Antibody Fv swaps against a thioredoxin-like fold protein

The binder covers a helix near the target's C-terminus, the strand beside it, the edge of another helix and some nearby loops. The target is a thioredoxin-like fold domain-containing protein from Pseudomonadota. All structures here are computed, and each outcome reflects a predicted interface score, not a measured affinity.

Target sequence: MYAEKMNDKTMKLTLIGTGEPLLRLQKRLGCAATELGVTLQLDIEKDPGAVGLRYEQTPAVLAQGRCIVIGLPRTEEIVALLHALPETKAGAQE

Starting design: VH: EVQLVESGGGLVQPGGSLRLSCAASGFTLSRYLMHWVRQAPGKGLEWVGLIVASKGLTIYDPKFQDRATISADNSKNTAYLQMNSLRAEDTAVYYCARSENMVLDYWGQGTLVTVSS VL: DIQMTQSPSSLSASVGDRVTITCRASRDIYNFLNWYQQKPGKAPKVLIYYTDNLEEGVPSRFSGSGSGTDYTLTISSLQPEDFATYYCLQFLRFPYTFGQGTKVEIK

Computed backbone of the complex, before any changes:
Amino acid sequence: MYAEKMNDKTMKLTLIGTGEPLLRLQKRLGCAATELGVTLQLDIEKDPGAVGLRYEQTPAVLAQGRCIVIGLPRTEEIVALLHALPETKAGAQE
Amino acid sequence: EVQLVESGGGLVQPGGSLRLSCAASGFTLSRYLMHWVRQAPGKGLEWVGLIVASKGLTIYDPKFQDRATISADNSKNTAYLQMNSLRAEDTAVYYCARSENMVLDYWGQGTLVTVSS
Amino acid sequence: DIQMTQSPSSLSASVGDRVTITCRASRDIYNFLNWYQQKPGKAPKVLIYYTDNLEEGVPSRFSGSGSGTDYTLTISSLQPEDFATYYCLQFLRFPYTFGQGTKVEIK
Repeated sequence: MYAEKMNDKTMKLTLIGTGEPLLRLQKRLGCAATELGVTLQLDIEKDPGAVGLRYEQTPAVLAQGRCIVIGLPRTEEIVALLHALPETKAGAQE
Repeated sequence: EVQLVESGGGLVQPGGSLRLSCAASGFTLSRYLMHWVRQAPGKGLEWVGLIVASKGLTIYDPKFQDRATISADNSKNTAYLQMNSLRAEDTAVYYCARSENMVLDYWGQGTLVTVSS
Repeated sequence: DIQMTQSPSSLSASVGDRVTITCRASRDIYNFLNWYQQKPGKAPKVLIYYTDNLEEGVPSRFSGSGSGTDYTLTISSLQPEDFATYYCLQFLRFPYTFGQGTKVEIK
């Protein structure tokens, strides 16, 4: 049996947006991370223009220099999306 | 070497059921998303669903959700697709594929399911 | 669900031709789009991911572009091994959806 490597994985994510939609996404990310057994390092960027996005593309999540979520997917969908990210060194993302 | 091998296809009567297998080698199935994609003869590709094998979490195209079950056996490094209540329109080659970063980078050879009375 | 419409459905071309295949989404998909190639009797193989990123090992004659609802795969100089069916795939929202395919045939 191959054991899950939960305690070896830290994911550095940047959340883009403001207000209630951002808070809902942040909560769903936390739930998904708990399900996966990973630790999140979250930065928040309130200005979508700073990362080349428009307001209608928020809330959003960037990982490894790429936008991986736009909007408010269900928590189970976020679990799949985070699981699909390749393993990376903590702090190496841009 | 990464390899995916589907099996379990064949001839099935309408209303029947079958279970397809996707045996993975060269990688640990639970570290990736595993997808099922089908292709009716002479037609295009159609996404069926996926599994996060380490957690058993599944996501389906709604049109299959009532009669498809995707599962995995991590000890055998194998994913499965169970289809029930089969109809002629379910005749297709069924592929499994893995994904990383939402790219379906390795696919099996496919297994043909024929639903015919 | 997001609908993906490819055009043309098929085309005939000669070796050396420039080939352009278009994929249109029913809504903005923000470059969440991949391109796949499928040869007869074979499984698909990824060519381009996130609209314009060339997959490792794919020849540089393949390129992708687009934004919003309109996306394009271009083969700058068609080679004999490029006669195949090409599919776009959107991955902005589940369920993932493919275009219906574009068959590139030898003239």

Numbering is sequential along each chain. Binder residues are marked heavy or light, and unmarked residues belong to the target. At the start, the heavy chain lies along the helix from E76 to A84 and reaches P86, while the light chain covers the strand from R66 to I70.

Mutant 1 carries heavy S30T and heavy N101Q and is superior by the score. Heavy T30 keeps the backbone hydrogen bond to H83, and heavy Q101 still pairs its backbone with that of A84 and rests on P86. Backbone bonds can survive such conservative swaps, but the unchanged contacts do not explain the gain. Both swaps are kept.

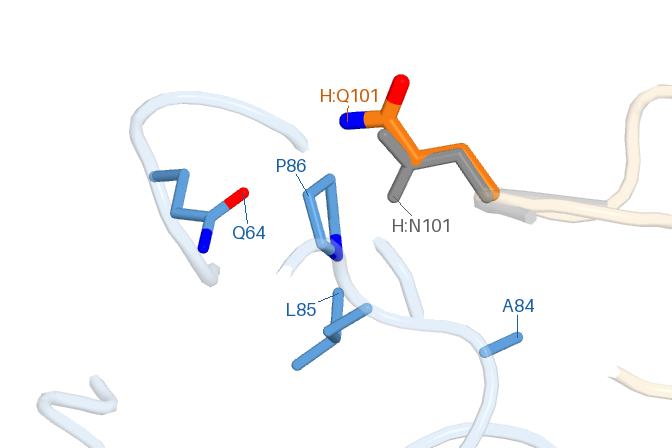
Heavy N101Q near A84, L85 and P86, with the old side chain gray, the new one orange and target residues blue. Only one of the repeated predictions is pictured each time, with dashes for its possible hydrogen bonds; some don't hold up in repeat predictions, and the text doesn't count them.

Mutant 2, with heavy T30I, heavy I59G and light Y50P, is far inferior to the best design so far. Heavy I30 still bonds to H83, but heavy G59 has no side chain to meet E77. Light P50 loses the tyrosine's hydrogen bond to the C67 backbone and only grazes R66. Either loss could matter, and the swaps are dropped.

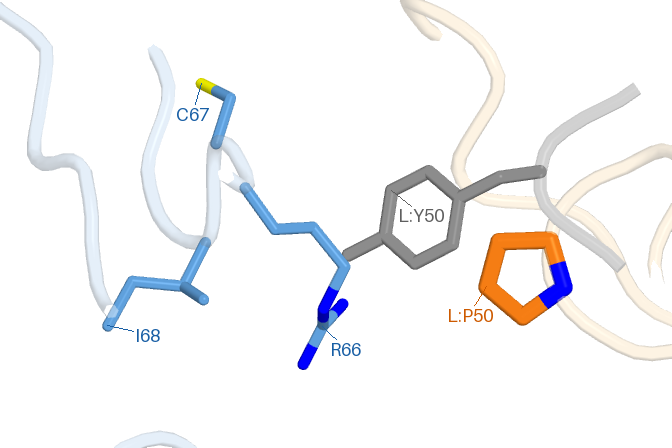
Light Y50P beside R66, C67 and I68.

Heavy L33M and light D28Y make mutant 3 far inferior by the score. Heavy L33 sat against A80, H83 and A84, and light D28 formed a salt bridge with R54, which neutral tyrosine cannot do. The mutant has no reliable modelled placement, so its contacts are unknown.

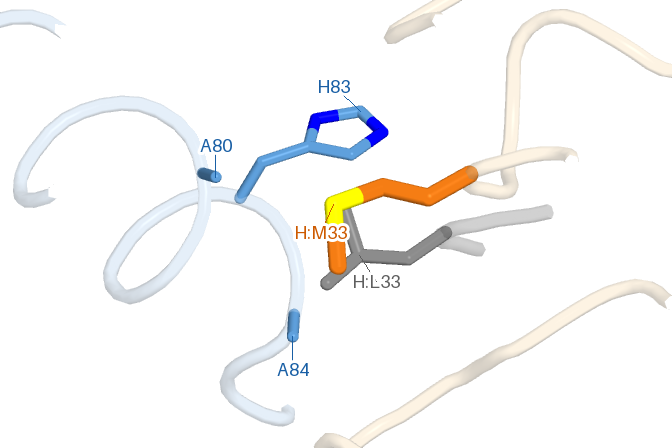
Heavy L33M beside A80, H83 and A84.

Mutant 4 pairs heavy V52G with light R93Y and is also far inferior. Glycine removes the side chain that lay on A80 and H83, and tyrosine replaces an arginine that bonded to the I70 backbone. Both are plausible costs, though the complex is too uncertain to inspect.

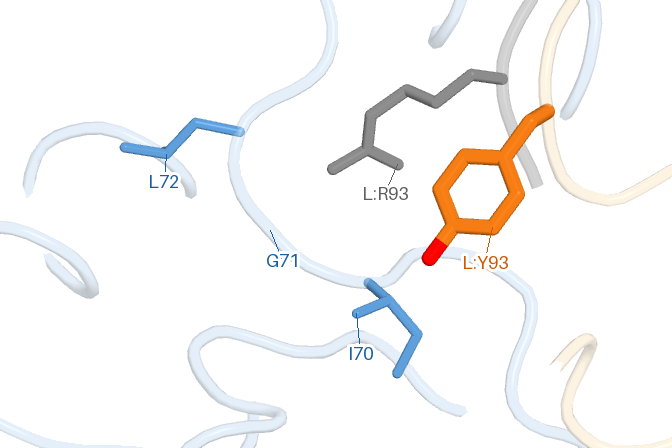
Light R93Y near I70, G71 and L72.

With heavy R31K, heavy L33N and heavy L57F, mutant 5 is inferior by the score. Heavy N33 trades nonpolar contact for hydrogen bonds to H83 and the A80 backbone. Heavy F57 still covers E76 and V79, and heavy K31 stays peripheral. Elsewhere, the salt bridge from light D28 to R54 disappears. No single swap can be blamed.

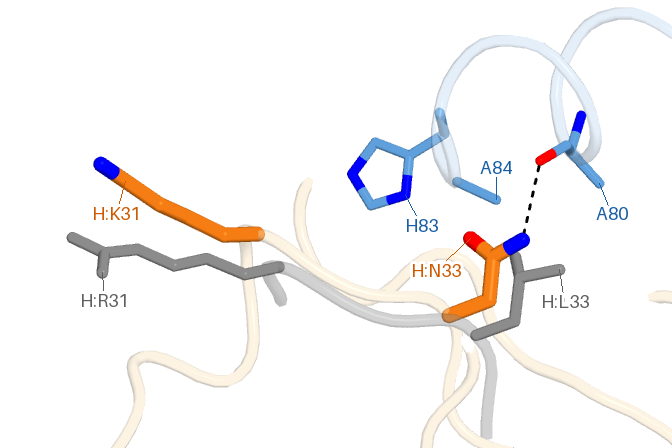
Heavy L33N and heavy R31K near A80, H83 and A84.

Mutant 6 combines light Y30G, light L92Q and light F94L, and the score rates it far inferior. Previously, light Y30 lay against Q57 and I70, light L92 brushed I70, and light F94 met E77. Removing two aromatic rings may cost too much contact surface, but no dependable structure emerges to confirm this.

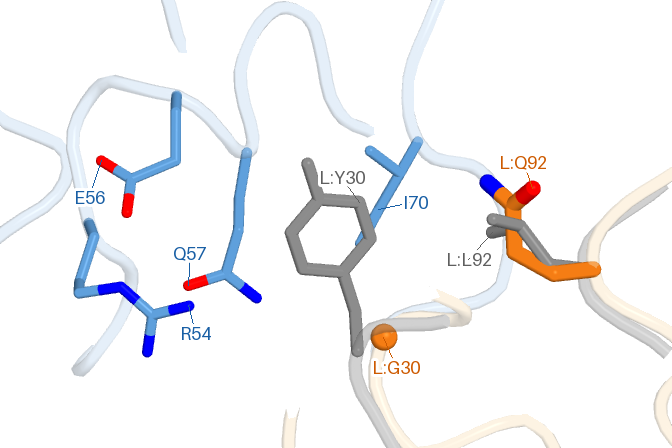
Light Y30G and light L92Q, laid onto the earlier design's pose, near R54, Q57 and I70.

Light F32M and light Y50G leave mutant 7 far inferior. Light M32 keeps I68 and I70 but loses C67, while light G50 gives up both R66 and the bond to the C67 backbone. Heavy Q101 gains a hydrogen bond to R66, apparently too little to replace the aromatic cover on the strand.

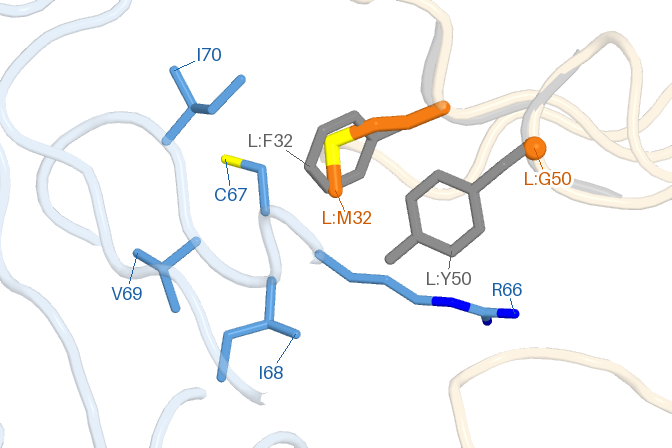
Light F32M and light Y50G along the strand from R66 to I70.

Mutant 8, carrying heavy S54R and light F94L, is about level by the score. Heavy R54 skims H83 as the serine did. Light L94 stays against E77 and adds a backbone hydrogen bond to it, suggesting that a ring is not essential there. Neither swap is kept.

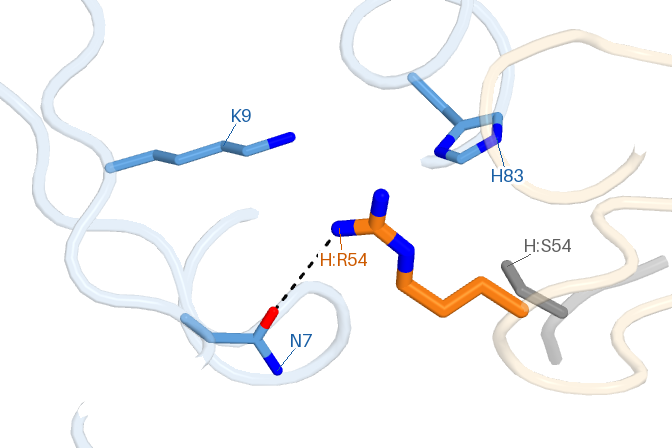
Heavy S54R near N7, K9 and H83.

Heavy S54H and heavy L57V put mutant 9 roughly on a par with the best design so far. Heavy H54 settles against H83 more fully than serine, and heavy V57 still reaches E76 and V79. The swaps may be neutral or may cancel, and neither goes forward.

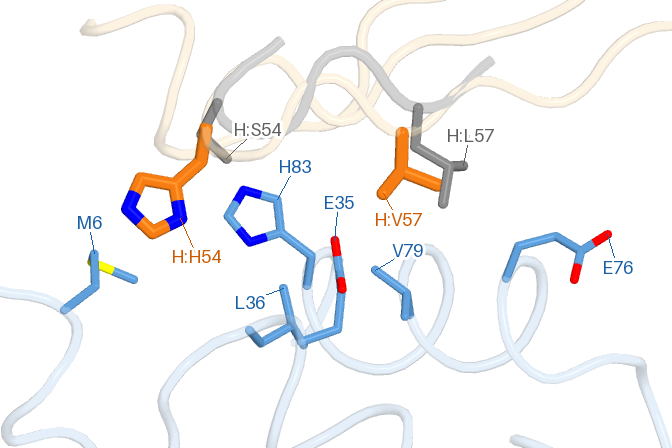
Heavy L57V and heavy S54H near E76, V79 and H83.

In mutant 10, heavy R31N and light F94N give a far inferior score. Heavy N31 remains marginal at H83, and light N94 makes the same E77 contacts as leucine did, so local contacts explain little. The cost may lie elsewhere: heavy L33 leaves A84, heavy E100 leaves P86, and heavy K55 loses its bond to the E35 backbone.

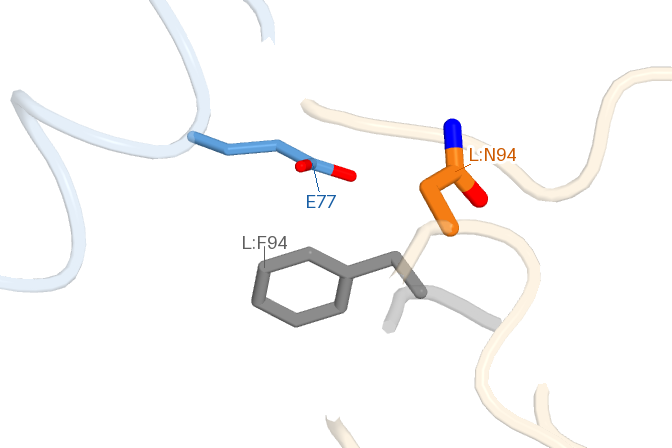
Light F94N beside E77.

Mutant 11 brings together heavy L33N, heavy S54H and heavy E100Y and is superior by the score. Heavy N33 gives up A84 but stays against A80 and H83 and bonds to the A80 backbone. Heavy H54 leans on H83, and heavy L50 now meets A80. Heavy Y100 takes over the glutamate's contact with P86, and aromatic rings generally stack well on proline. The tyrosine is the only swap not seen earlier, which makes it a plausible contributor, but it is not tested alone. All three are kept.

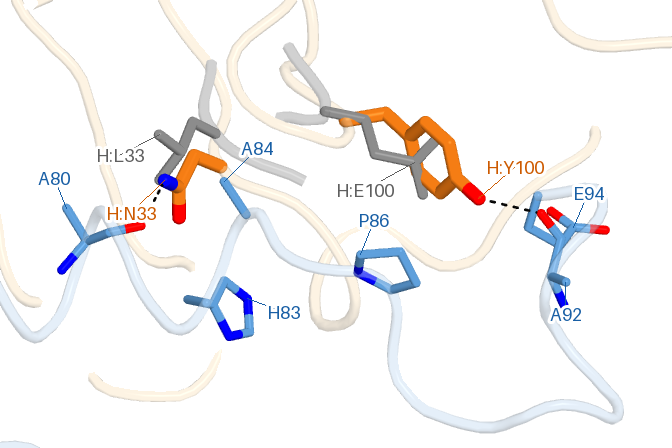
Heavy L33N and heavy E100Y near A80, H83, A84 and P86.

With heavy Y32Q, heavy Y100N and light F32V, mutant 12 is far inferior. Heavy Q32 stays at the fringe of H83, but heavy N100 loses P86, and light V32 only brushes C67 where phenylalanine spanned C67, I68 and I70. The binder shifts and heavy M102 leaves L81, perhaps because the smaller side chains no longer brace it.

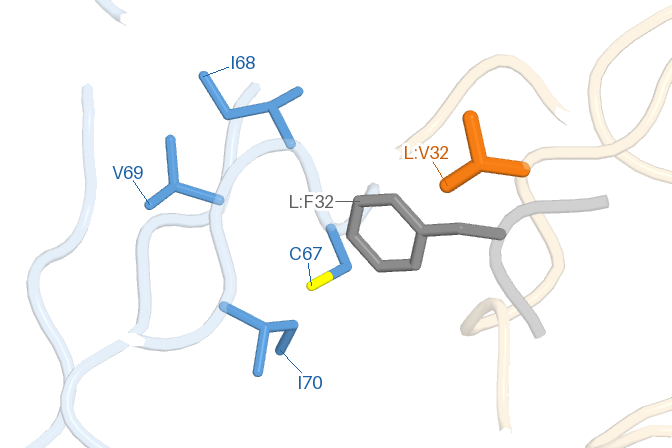
Light F32V beside C67, I68 and I70.

Mutant 13 joins the reversion heavy N33L to heavy R98V and is far inferior by the score. Leucine regains A84 but loses the bond to A80, and heavy L50 also leaves A80. Heavy position 98 makes no lasting target contact with either side chain, so any cost there is probably indirect, perhaps through the shape of CDR-H3.

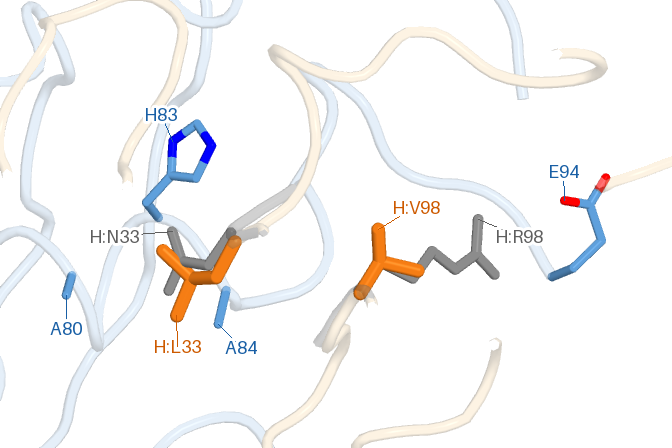
Heavy N33L and heavy R98V with A80, H83 and A84.

Heavy Y32F, heavy Y100L and light Y30H make mutant 14 inferior. Heavy F32 gains a backbone hydrogen bond to H83, heavy L100 stays on P86, and light H30 keeps Q57 and I70 while adding a bond to Q57. However, heavy N33 no longer nestles against A80, and light F94 loses a contact with L81. The added bonds seem not to repay the looser fit.

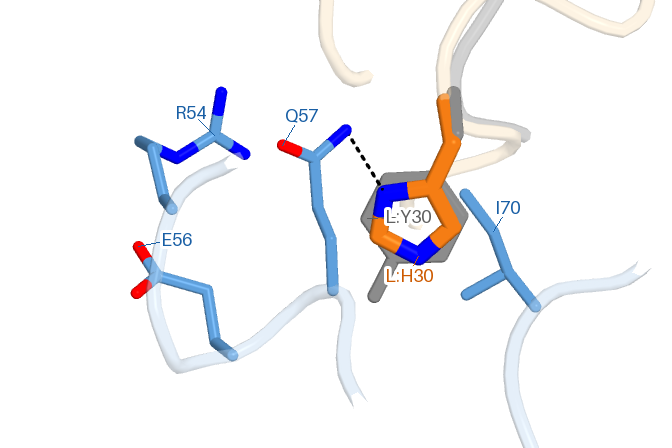
Light Y30H near R54, E56, Q57 and I70.

Mutant 15, with heavy S99D and heavy M102F, is superior by the score. Heavy D99 only grazes A84, like the serine. Heavy F102 keeps the methionine's contacts with I68, L81 and A84 and extends to L85. A broad ring probably fills this hydrophobic patch between strand and helix better, although the aspartate may also contribute. Both swaps are kept.

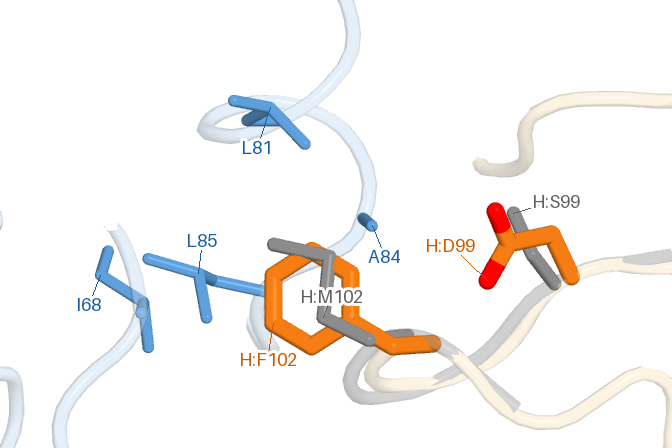
Heavy M102F and heavy S99D near I68, L81, A84 and L85.

For mutant 16, light F94Y and light Y96R yield an inferior score. Light Y94 keeps E77 but meets A80 instead of L81, and light R96 remains at the edge of L81. A hydroxyl and a charge may sit poorly beside this nonpolar part of the helix.

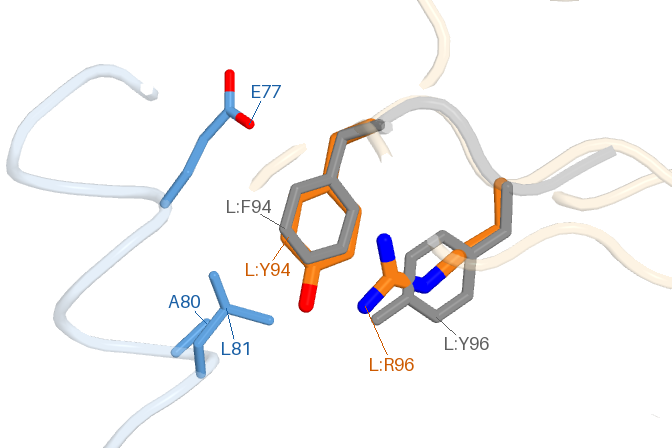
Light F94Y and light Y96R near E77, A80 and L81.

Mutant 17 carries heavy R31Y and light R93Y and is far inferior. Heavy Y31 exchanges faint contacts with H83 and E87 for contact with Y2. Light Y93 loses the hydrogen bond to the I70 backbone. Both mutants containing light R93Y fare badly, which suggests that this bond matters, though each has a second swap.

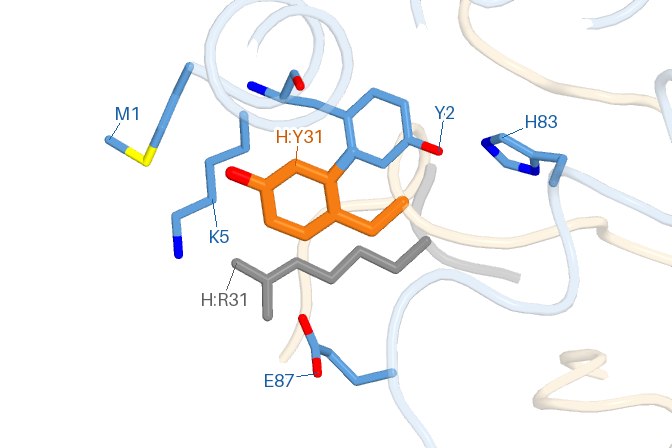
Heavy R31Y near Y2, H83 and E87.

Mutant 15 is the overall best, far superior to the start by the score and with a confidently predicted interface. Its heavy chain carries S30T, L33N, S54H, S99D, E100Y, N101Q and M102F, and its light chain is unchanged.

Final design: VH: EVQLVESGGGLVQPGGSLRLSCAASGFTLTRYNMHWVRQAPGKGLEWVGLIVAHKGLTIYDPKFQDRATISADNSKNTAYLQMNSLRAEDTAVYYCARDYQFVLDYWGQGTLVTVSS VL: DIQMTQSPSSLSASVGDRVTITCRASRDIYNFLNWYQQKPGKAPKVLIYYTDNLEEGVPSRFSGSGSGTDYTLTISSLQPEDFATYYCLQFLRFPYTFGQGTKVEIK

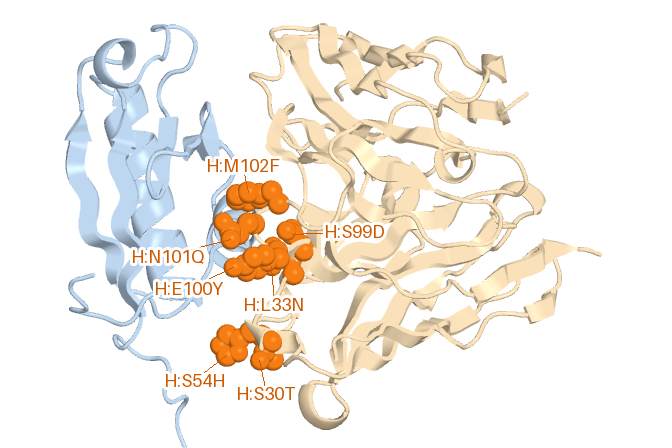
The whole final complex, with the target pale blue, the binder pale orange and side chains that differ from the start as orange spheres.

The predictions favor a binder that covers both helix and strand with nonpolar surface and hydrogen bonds to the target's backbone. On the heavy chain, that means phenylalanine at 102 against I68, L81, A84 and L85, tyrosine at 100 on P86, and asparagine at 33 bonding to A80 and H83. Aliphatic side chains at heavy 50, 52, 57 and 59 line the helix, while heavy 30 and 101 bond through their backbones. On the light chain, the favored set is aromatic rings at 30, 32 and 50 over the strand, arginine at 93 for the I70 backbone, and a nonpolar side chain at 94.

Heavy 54 and 57 appear fairly tolerant. The predictions disfavor cutting contact residues to glycine, removing the rings over the strand, adding polarity at light 94 and 96, and possibly replacing heavy R98. Extra hydrogen bonds do not by themselves promise a superior design. Because every mutant combines swaps, each preference at a single position remains an inference.